The starting design is a nanobody of 121 residues, set against a VapC family toxin from a type II toxin-antitoxin system of Salinisphaera.

Target sequence: MLFWDACAVIYFVDNIEPWASRLSARLLELDSRFSGHAVSELSLLECRIKPLREQNAAVLAAYDRFFSRKDLLQVPVNKAVILEAARVRAAYNLKTPDAFQAASALSLAGEVLFVTNDRCFDKVLGLRTEIIE

Starting nanobody: QVQLQESGGGLVQPGGSLRLSCAASGRFDKANMISWFRQAPGKEREFVATARWNRVAIFYADSVQGRFTVSRDNAKNTVYLQMNSLKPEDTAVYYCAIFALQEDGGLKGYWGQGTQVTVSS

Backbone model:
């Protein structure tokens, strides 16, 4: 399972270079080893802030298409995830949104690779990270 | 769903040139990027280049920078990889691929079958 941090969703869907190209290439490299894709429901919030401020209807529609996919697992922000995010924030001093992203990935069973551009996640024990530089 | 077919591979001497083609058919979003990968015998598949159908971003692996050039023919739904100054190290099966957002396919990579490039004296 590939778990996408909100930054990965933003770069991919909003086509922000050079990250969109680098992420697309890396997703293709990982495709043979990992099947299935997941995000946090918090990413709905994080992805929509800037295009709402800018009144960018085209980008908002692109996010709607991405989050409407039936083959995208969306991890709910439930009590179990909230409590795990609190533990992660306390242990690793992550910002609250980052702690939720990590906690959501940690809540999934099986092999999970956390796709992000932020090395702050490298320190989280039990979180296997793929850093898109 | 999208289907990709590579062509143009062959045997060439060191310093020579080849032009590979990746023809796309079926339904796909032209906002998708197309990437070139290669796999030498006994090695992992490696990134070569990526391009957008809508032009702006083209990126190359360091090992091919300055020698390989991507171009596009949107009327034919075809992307080209011009390979110049070929070295024995460029010997591989070359693949094109799209990581598609299309609703009638999965959220996954779509790969061609590959075309062999051999650089040998």

Numbering runs sequentially along each chain, with no antibody scheme. Every structure and outcome here comes from computational prediction, and nothing has been measured.

The binder lies along a target helix, with its framework residues F37, F47 and W111 covering the stretch around target A25, L28 and E29. In CDR2, binder R52 forms a salt bridge with target E17. CDR3 sets F99 into a largely hydrophobic patch, and its backbone hydrogen-bonds to target D31, H37, R69 and D71.

What happens with R55S, F99M and L101Y in the binder? R55 has no steady contact, F99 nestles among target W4, F12, L27, L28 and H37, and L101 rests on target F12 and F66. The candidate ranks about level with the start and is not kept. S55 stays clear, M99 retains only L27 and L28, and Y101 lies against target R65 and R69. Some CDR3 backbone hydrogen bonds disappear, so the new tyrosine contacts may be offsetting losses.

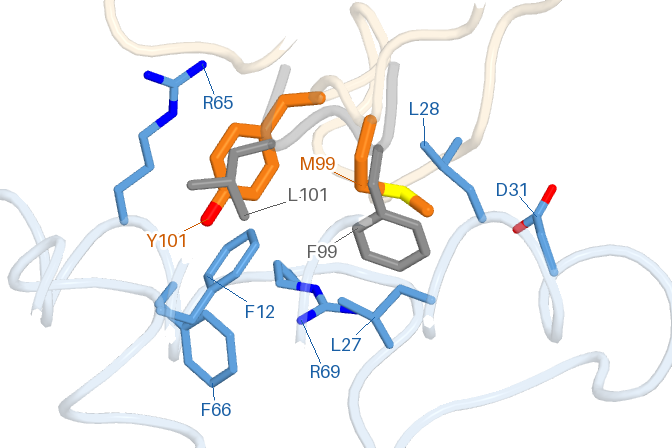
F99M and L101Y near target F12, L27, L28, R65 and R69, with old side chains gray, new ones orange and target residues blue. These views use one predicted model apiece and draw its polar contacts as dashes; the discussion ignores those that don't recur across predictions.

How do M33I, F99W and G106Y fare? Binder M33 covers target A20, S21 and S24, F99 occupies its patch, and G106 grazes target R69 and D71. The predicted loss is large. No reliable pose emerges, so crowding by the bigger rings is only a guess.

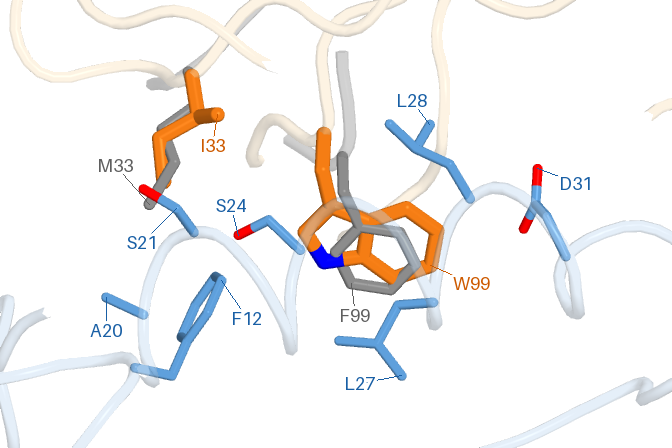
F99W and M33I with target F12, A20, S21, S24, L27 and L28.

Suppose F99M comes with G106T and K108R? Besides F99 in its patch, these replace light touches, G106 on target R69 and D71 and K108 on target D31. This candidate ranks lower. T106 rests against D71 and R108 still only brushes D31. M99 again misses W4, F12 and H37, and binder L107 loses its backbone bond to H37, which suggests a less well seated loop.

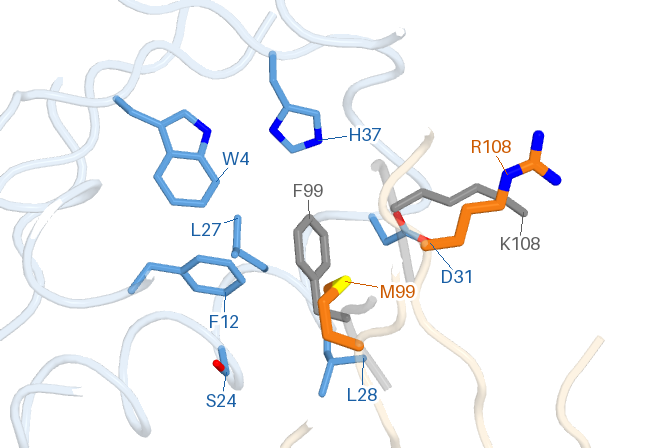
F99M and K108R with target W4, F12, L27, L28, D31 and H37.

What about F59K, F99I and G105N? Binder F59 lies over target E17, P18 and S21, F99 reaches across to W4 and H37, and the G105 backbone bonds to target R69. The result is expected to be a weaker binder. K59 sits beside target R22, positive against positive, I99 meets only S24, L27 and L28, and N105 skims D71. CDR3 also loses backbone bonds to H37 and D31. Repulsion and the missing ring could both contribute.

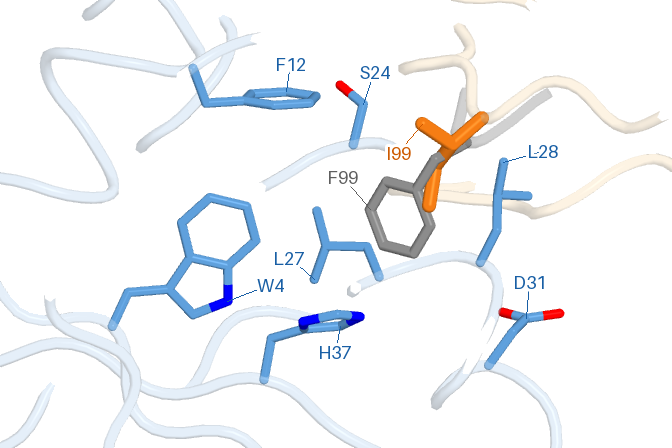
F99I with target W4, F12, S24, L27, L28 and H37.

Where do T50P, L101K and K108T lead? Binder T50 touches target S21, L101 leans on F12 and F66, and K108 is at the edge of D31. They bring a predicted loss. The pose shifts: P50 meets E17, T108 grazes L28, and K101 hydrogen-bonds to N15 and the backbone of target F12 and V13. Binder F37 leaves L28 and E29, and the new polar bonds apparently do not make up for that framework packing.

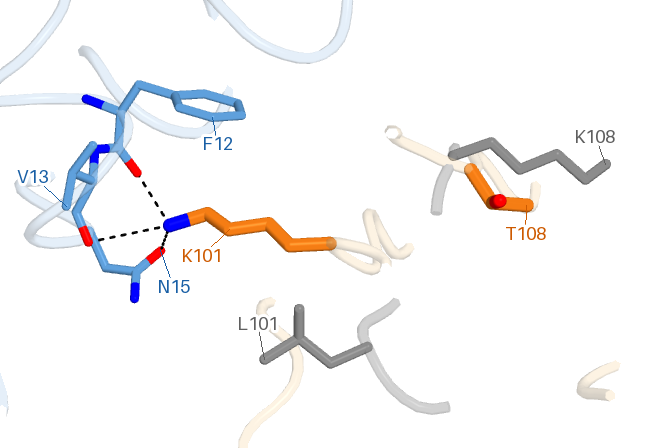
L101K and K108T near target F12, V13 and N15, with the old binder laid onto the new pose.

What follows from F59Y, L107G and G109E? Binder F59 covers target E17, P18 and S21, L107 lies against H37 and bonds through its backbone to H37 and D71, and the G109 backbone bonds to D31. The candidate ranks far lower, and its placement is uncertain. Glycine removes the leucine side chain and glutamate could bring negative charge near D31, either of which might unsettle CDR3.

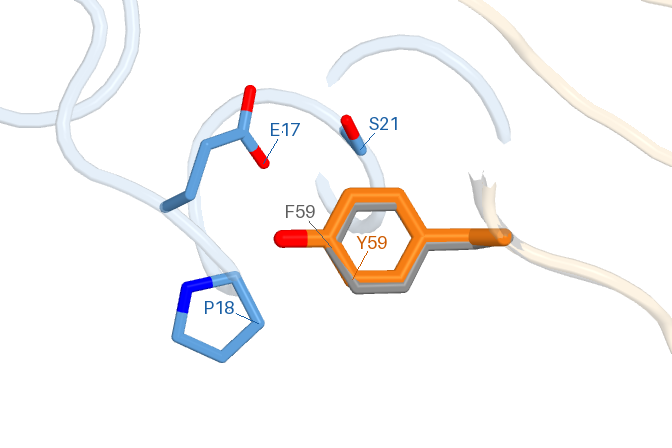
F59Y with target E17, P18 and S21, the variant laid onto the earlier design's pose.

And S35Y, R52H and A97Y? Binder S35 lightly touches target L28, A97 sits against it, and R52 bonds to N15 while pairing with E17. This is expected to be a much weaker binder, with no dependable pose. Histidine is shorter than arginine and mostly neutral, so it probably cannot keep the salt bridge, and the tyrosines may lack room beside L28.

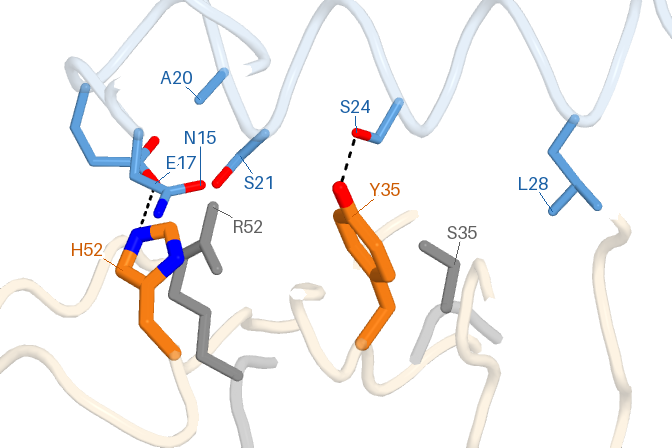
R52H and S35Y with target N15, E17, S21, S24 and L28.

How does the design respond to A57R, F59Y and A97Y? Binder A57 touches target E17, F59 spans E17, P18 and S21, and A97 meets L28. A large predicted loss follows, and the complex cannot be placed with confidence. Arginine near E17 looks attractive on paper, but any benefit is hidden among the accompanying substitutions.

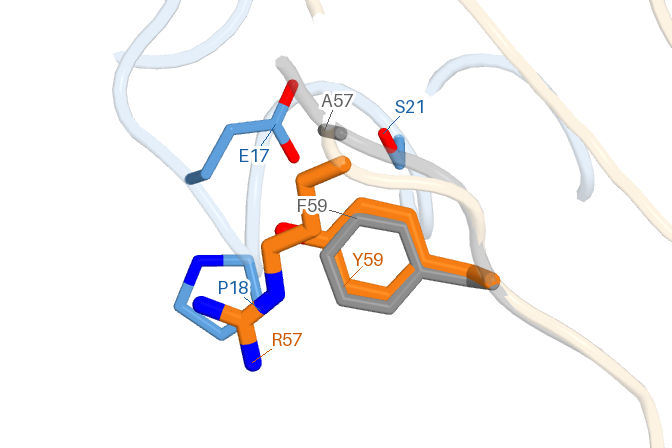
F59Y and A57R with target E17, P18 and S21, the variant laid onto the earlier design's pose.

What do A57V, I98Q and K108L do? Binder A57 adjoins target E17, while I98 and K108 just reach target L28 and D31, respectively. The candidate falls far below the best design so far in rank. There is no trustworthy pose, and such modest original contacts do not explain the drop.

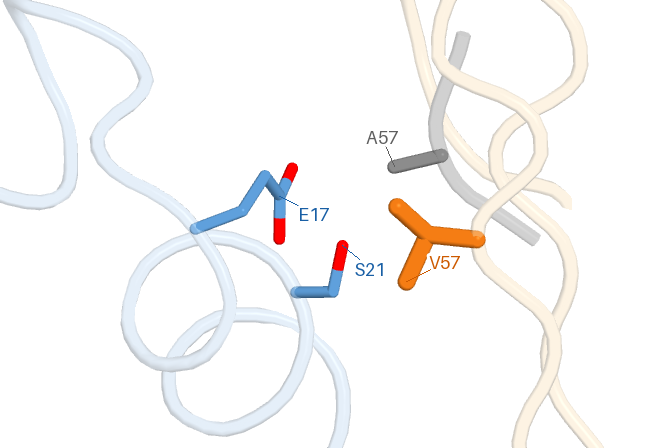
A57V with target E17 and S21.

What if A57E is paired with F99M? The binder's alanine is next to target E17, and its phenylalanine fills the patch from W4 to L28. The prediction is a loss. E57 puts negative charge close to E17, M99 keeps only L27 and L28, and CDR3 backbone bonds to R69 and H37 go. Since F99M also appears in a level candidate, repulsion is a plausible contributor.

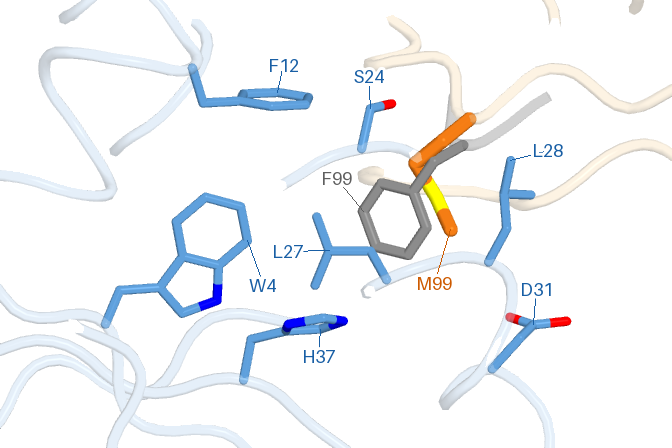
F99M with target W4, F12, L27, L28 and H37.

What is the effect of R52Y and I98F? Binder R52 engages target N15 and E17, and I98 grazes L28. The pair ranks far lower and gives no credible pose. Tyrosine cannot form the salt bridge, so this again points to the arginine, although I98F could share the responsibility.

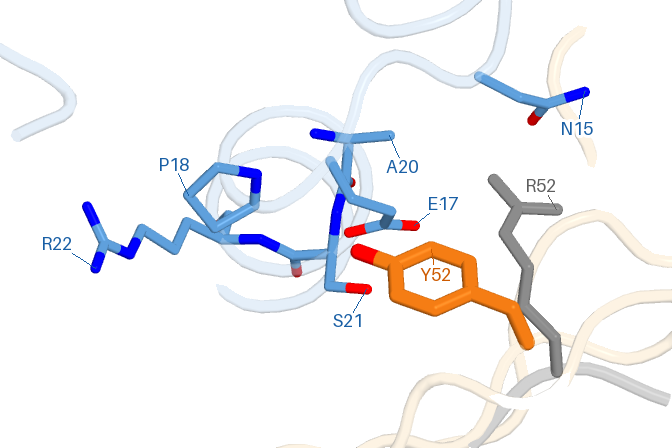
R52Y with target N15, E17 and S21, the variant laid onto the earlier design's pose.

What about K30R and A31S in CDR1? Neither original residue has steady contact with the target. This is a predicted gain, and the candidate becomes the best design so far. R30 remains clear and S31 brushes target N15. Binder L107 gains contact with target D71 and L72, while T50 leaves S21 and Q102 loses its bond to R69. The effect may be indirect, as the substituted residues' contacts explain little.

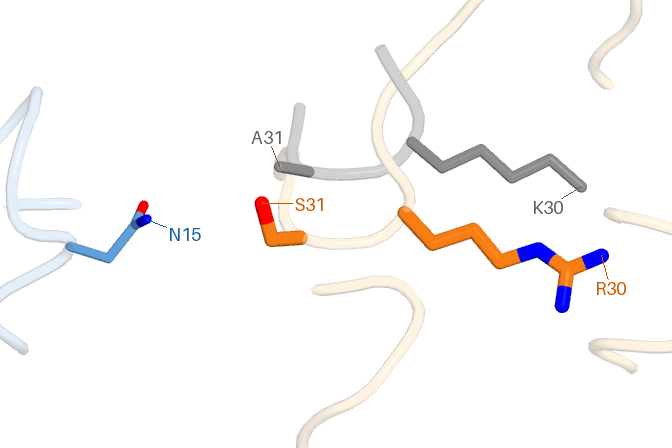
A31S and K30R with target N15.

On that background, how do L101Y, G106T and G109A fare? Binder L101 now only skims target R69, G106 grazes R69 and D71, and the G109 backbone bonds to D31. The candidate is expected to be a much weaker binder and is set aside. Y101 lies against R65 and R69, T106 against D71, and A109 against D31 without the hydrogen bond. Binder F99 loses W4 and H37, and G105 its bond to R69. Replacing the glycines may restrict the shape CDR3 needs.

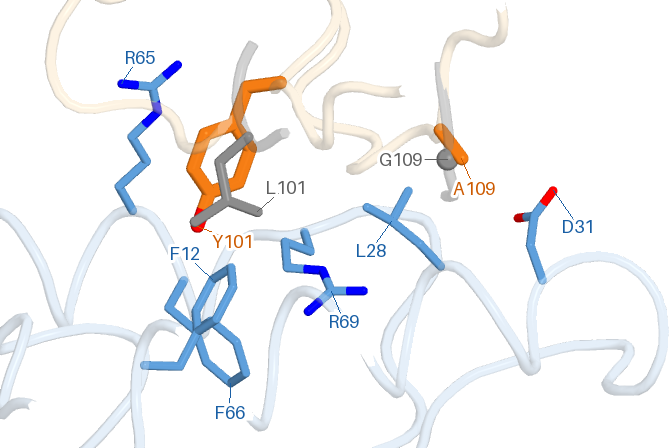
L101Y and G109A with target F12, D31, R65, F66 and R69.

What comes of M33P, N54T and G105N? Binder M33 covers target A20, S21 and S24, N54 has no steady partner, and G105 bonds through its backbone to R69. The candidate ranks higher, and these substitutions are carried forward. P33 keeps S21 and S24, T54 stays clear, and N105 only brushes R69. Binder R52 gains packing against E17 and a hydrogen bond to S21, and F59 meets target R22. A better seated CDR2 may be the reason, though no single substitution can be credited.

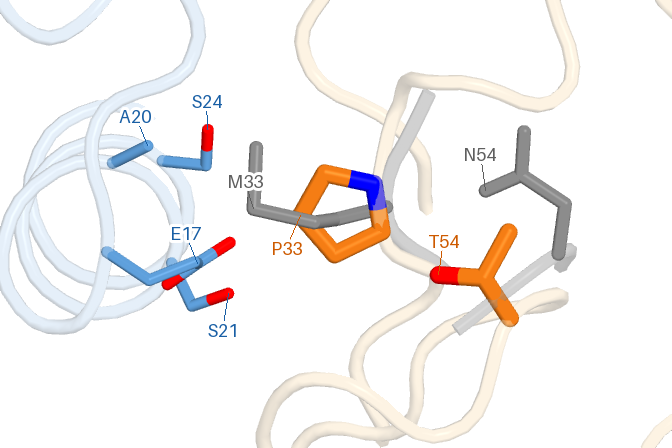
M33P and N54T with target E17, A20, S21 and S24.

And what of F99Y, A100D and L101Y? Binder F99 touches target W4, F12, S24, L27, L28 and H37, A100 grazes F12, and L101 rests on F66 and R69. Together they give a predicted gain and are kept. Y99 lies against L27, L28, D31 and H37 and hydrogen-bonds to H37, while D100 has no steady contact and Y101 rests on R69. A ring that also offers a hydrogen bond plausibly suits this patch's polar rim, but its share is not isolated.

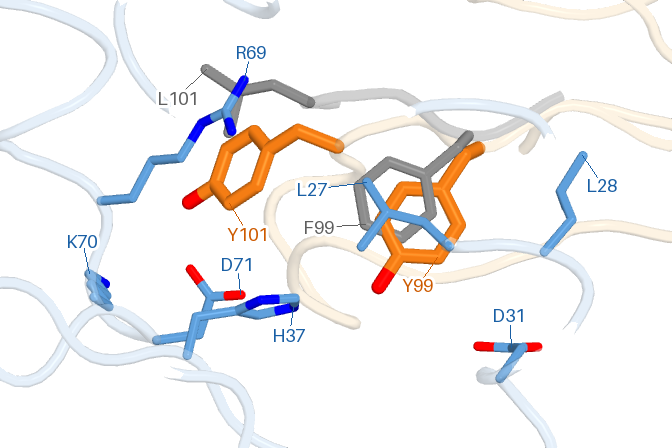
F99Y and L101Y with target L27, L28, D31, H37 and R69.

This candidate is the best overall, carrying K30R, A31S, M33P, N54T, F99Y, A100D, L101Y and G105N. It ranks far higher than the start, and its interface is predicted with confidence.

Final sequence: QVQLQESGGGLVQPGGSLRLSCAASGRFDRSNPISWFRQAPGKEREFVATARWTRVAIFYADSVQGRFTVSRDNAKNTVYLQMNSLKPEDTAVYYCAIYDYQEDNGLKGYWGQGTQVTVSS

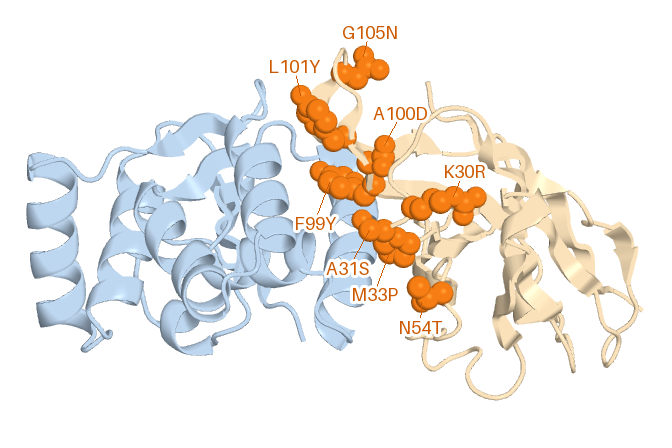
The whole final complex, target pale blue and binder pale orange, with side chains that differ from the start as orange spheres.

The predictions favor a binder that covers the target helix around A25 and L28 with aromatic F37, F47 and W111 and a small A97. They favor arginine at binder position 52, facing target N15, E17 and S21, with phenylalanine at 59. At 99 they prefer phenylalanine or tyrosine against target L27, L28 and H37, since no candidate with methionine, isoleucine or tryptophan there improves. Binder L107 supplies hydrophobic contact with W4, F12 and H37, and its backbone and that of G109 anchor CDR3 to H37, D71 and D31. Tyrosine at 101 and asparagine at 105 fare differently depending on the accompanying substitutions.

The predictions argue against like charges beside target E17 or R22, bulk at binder 97, and replacing R52, G106, L107 or G109. Because substitutions always come in groups, each of these preferences remains an inference.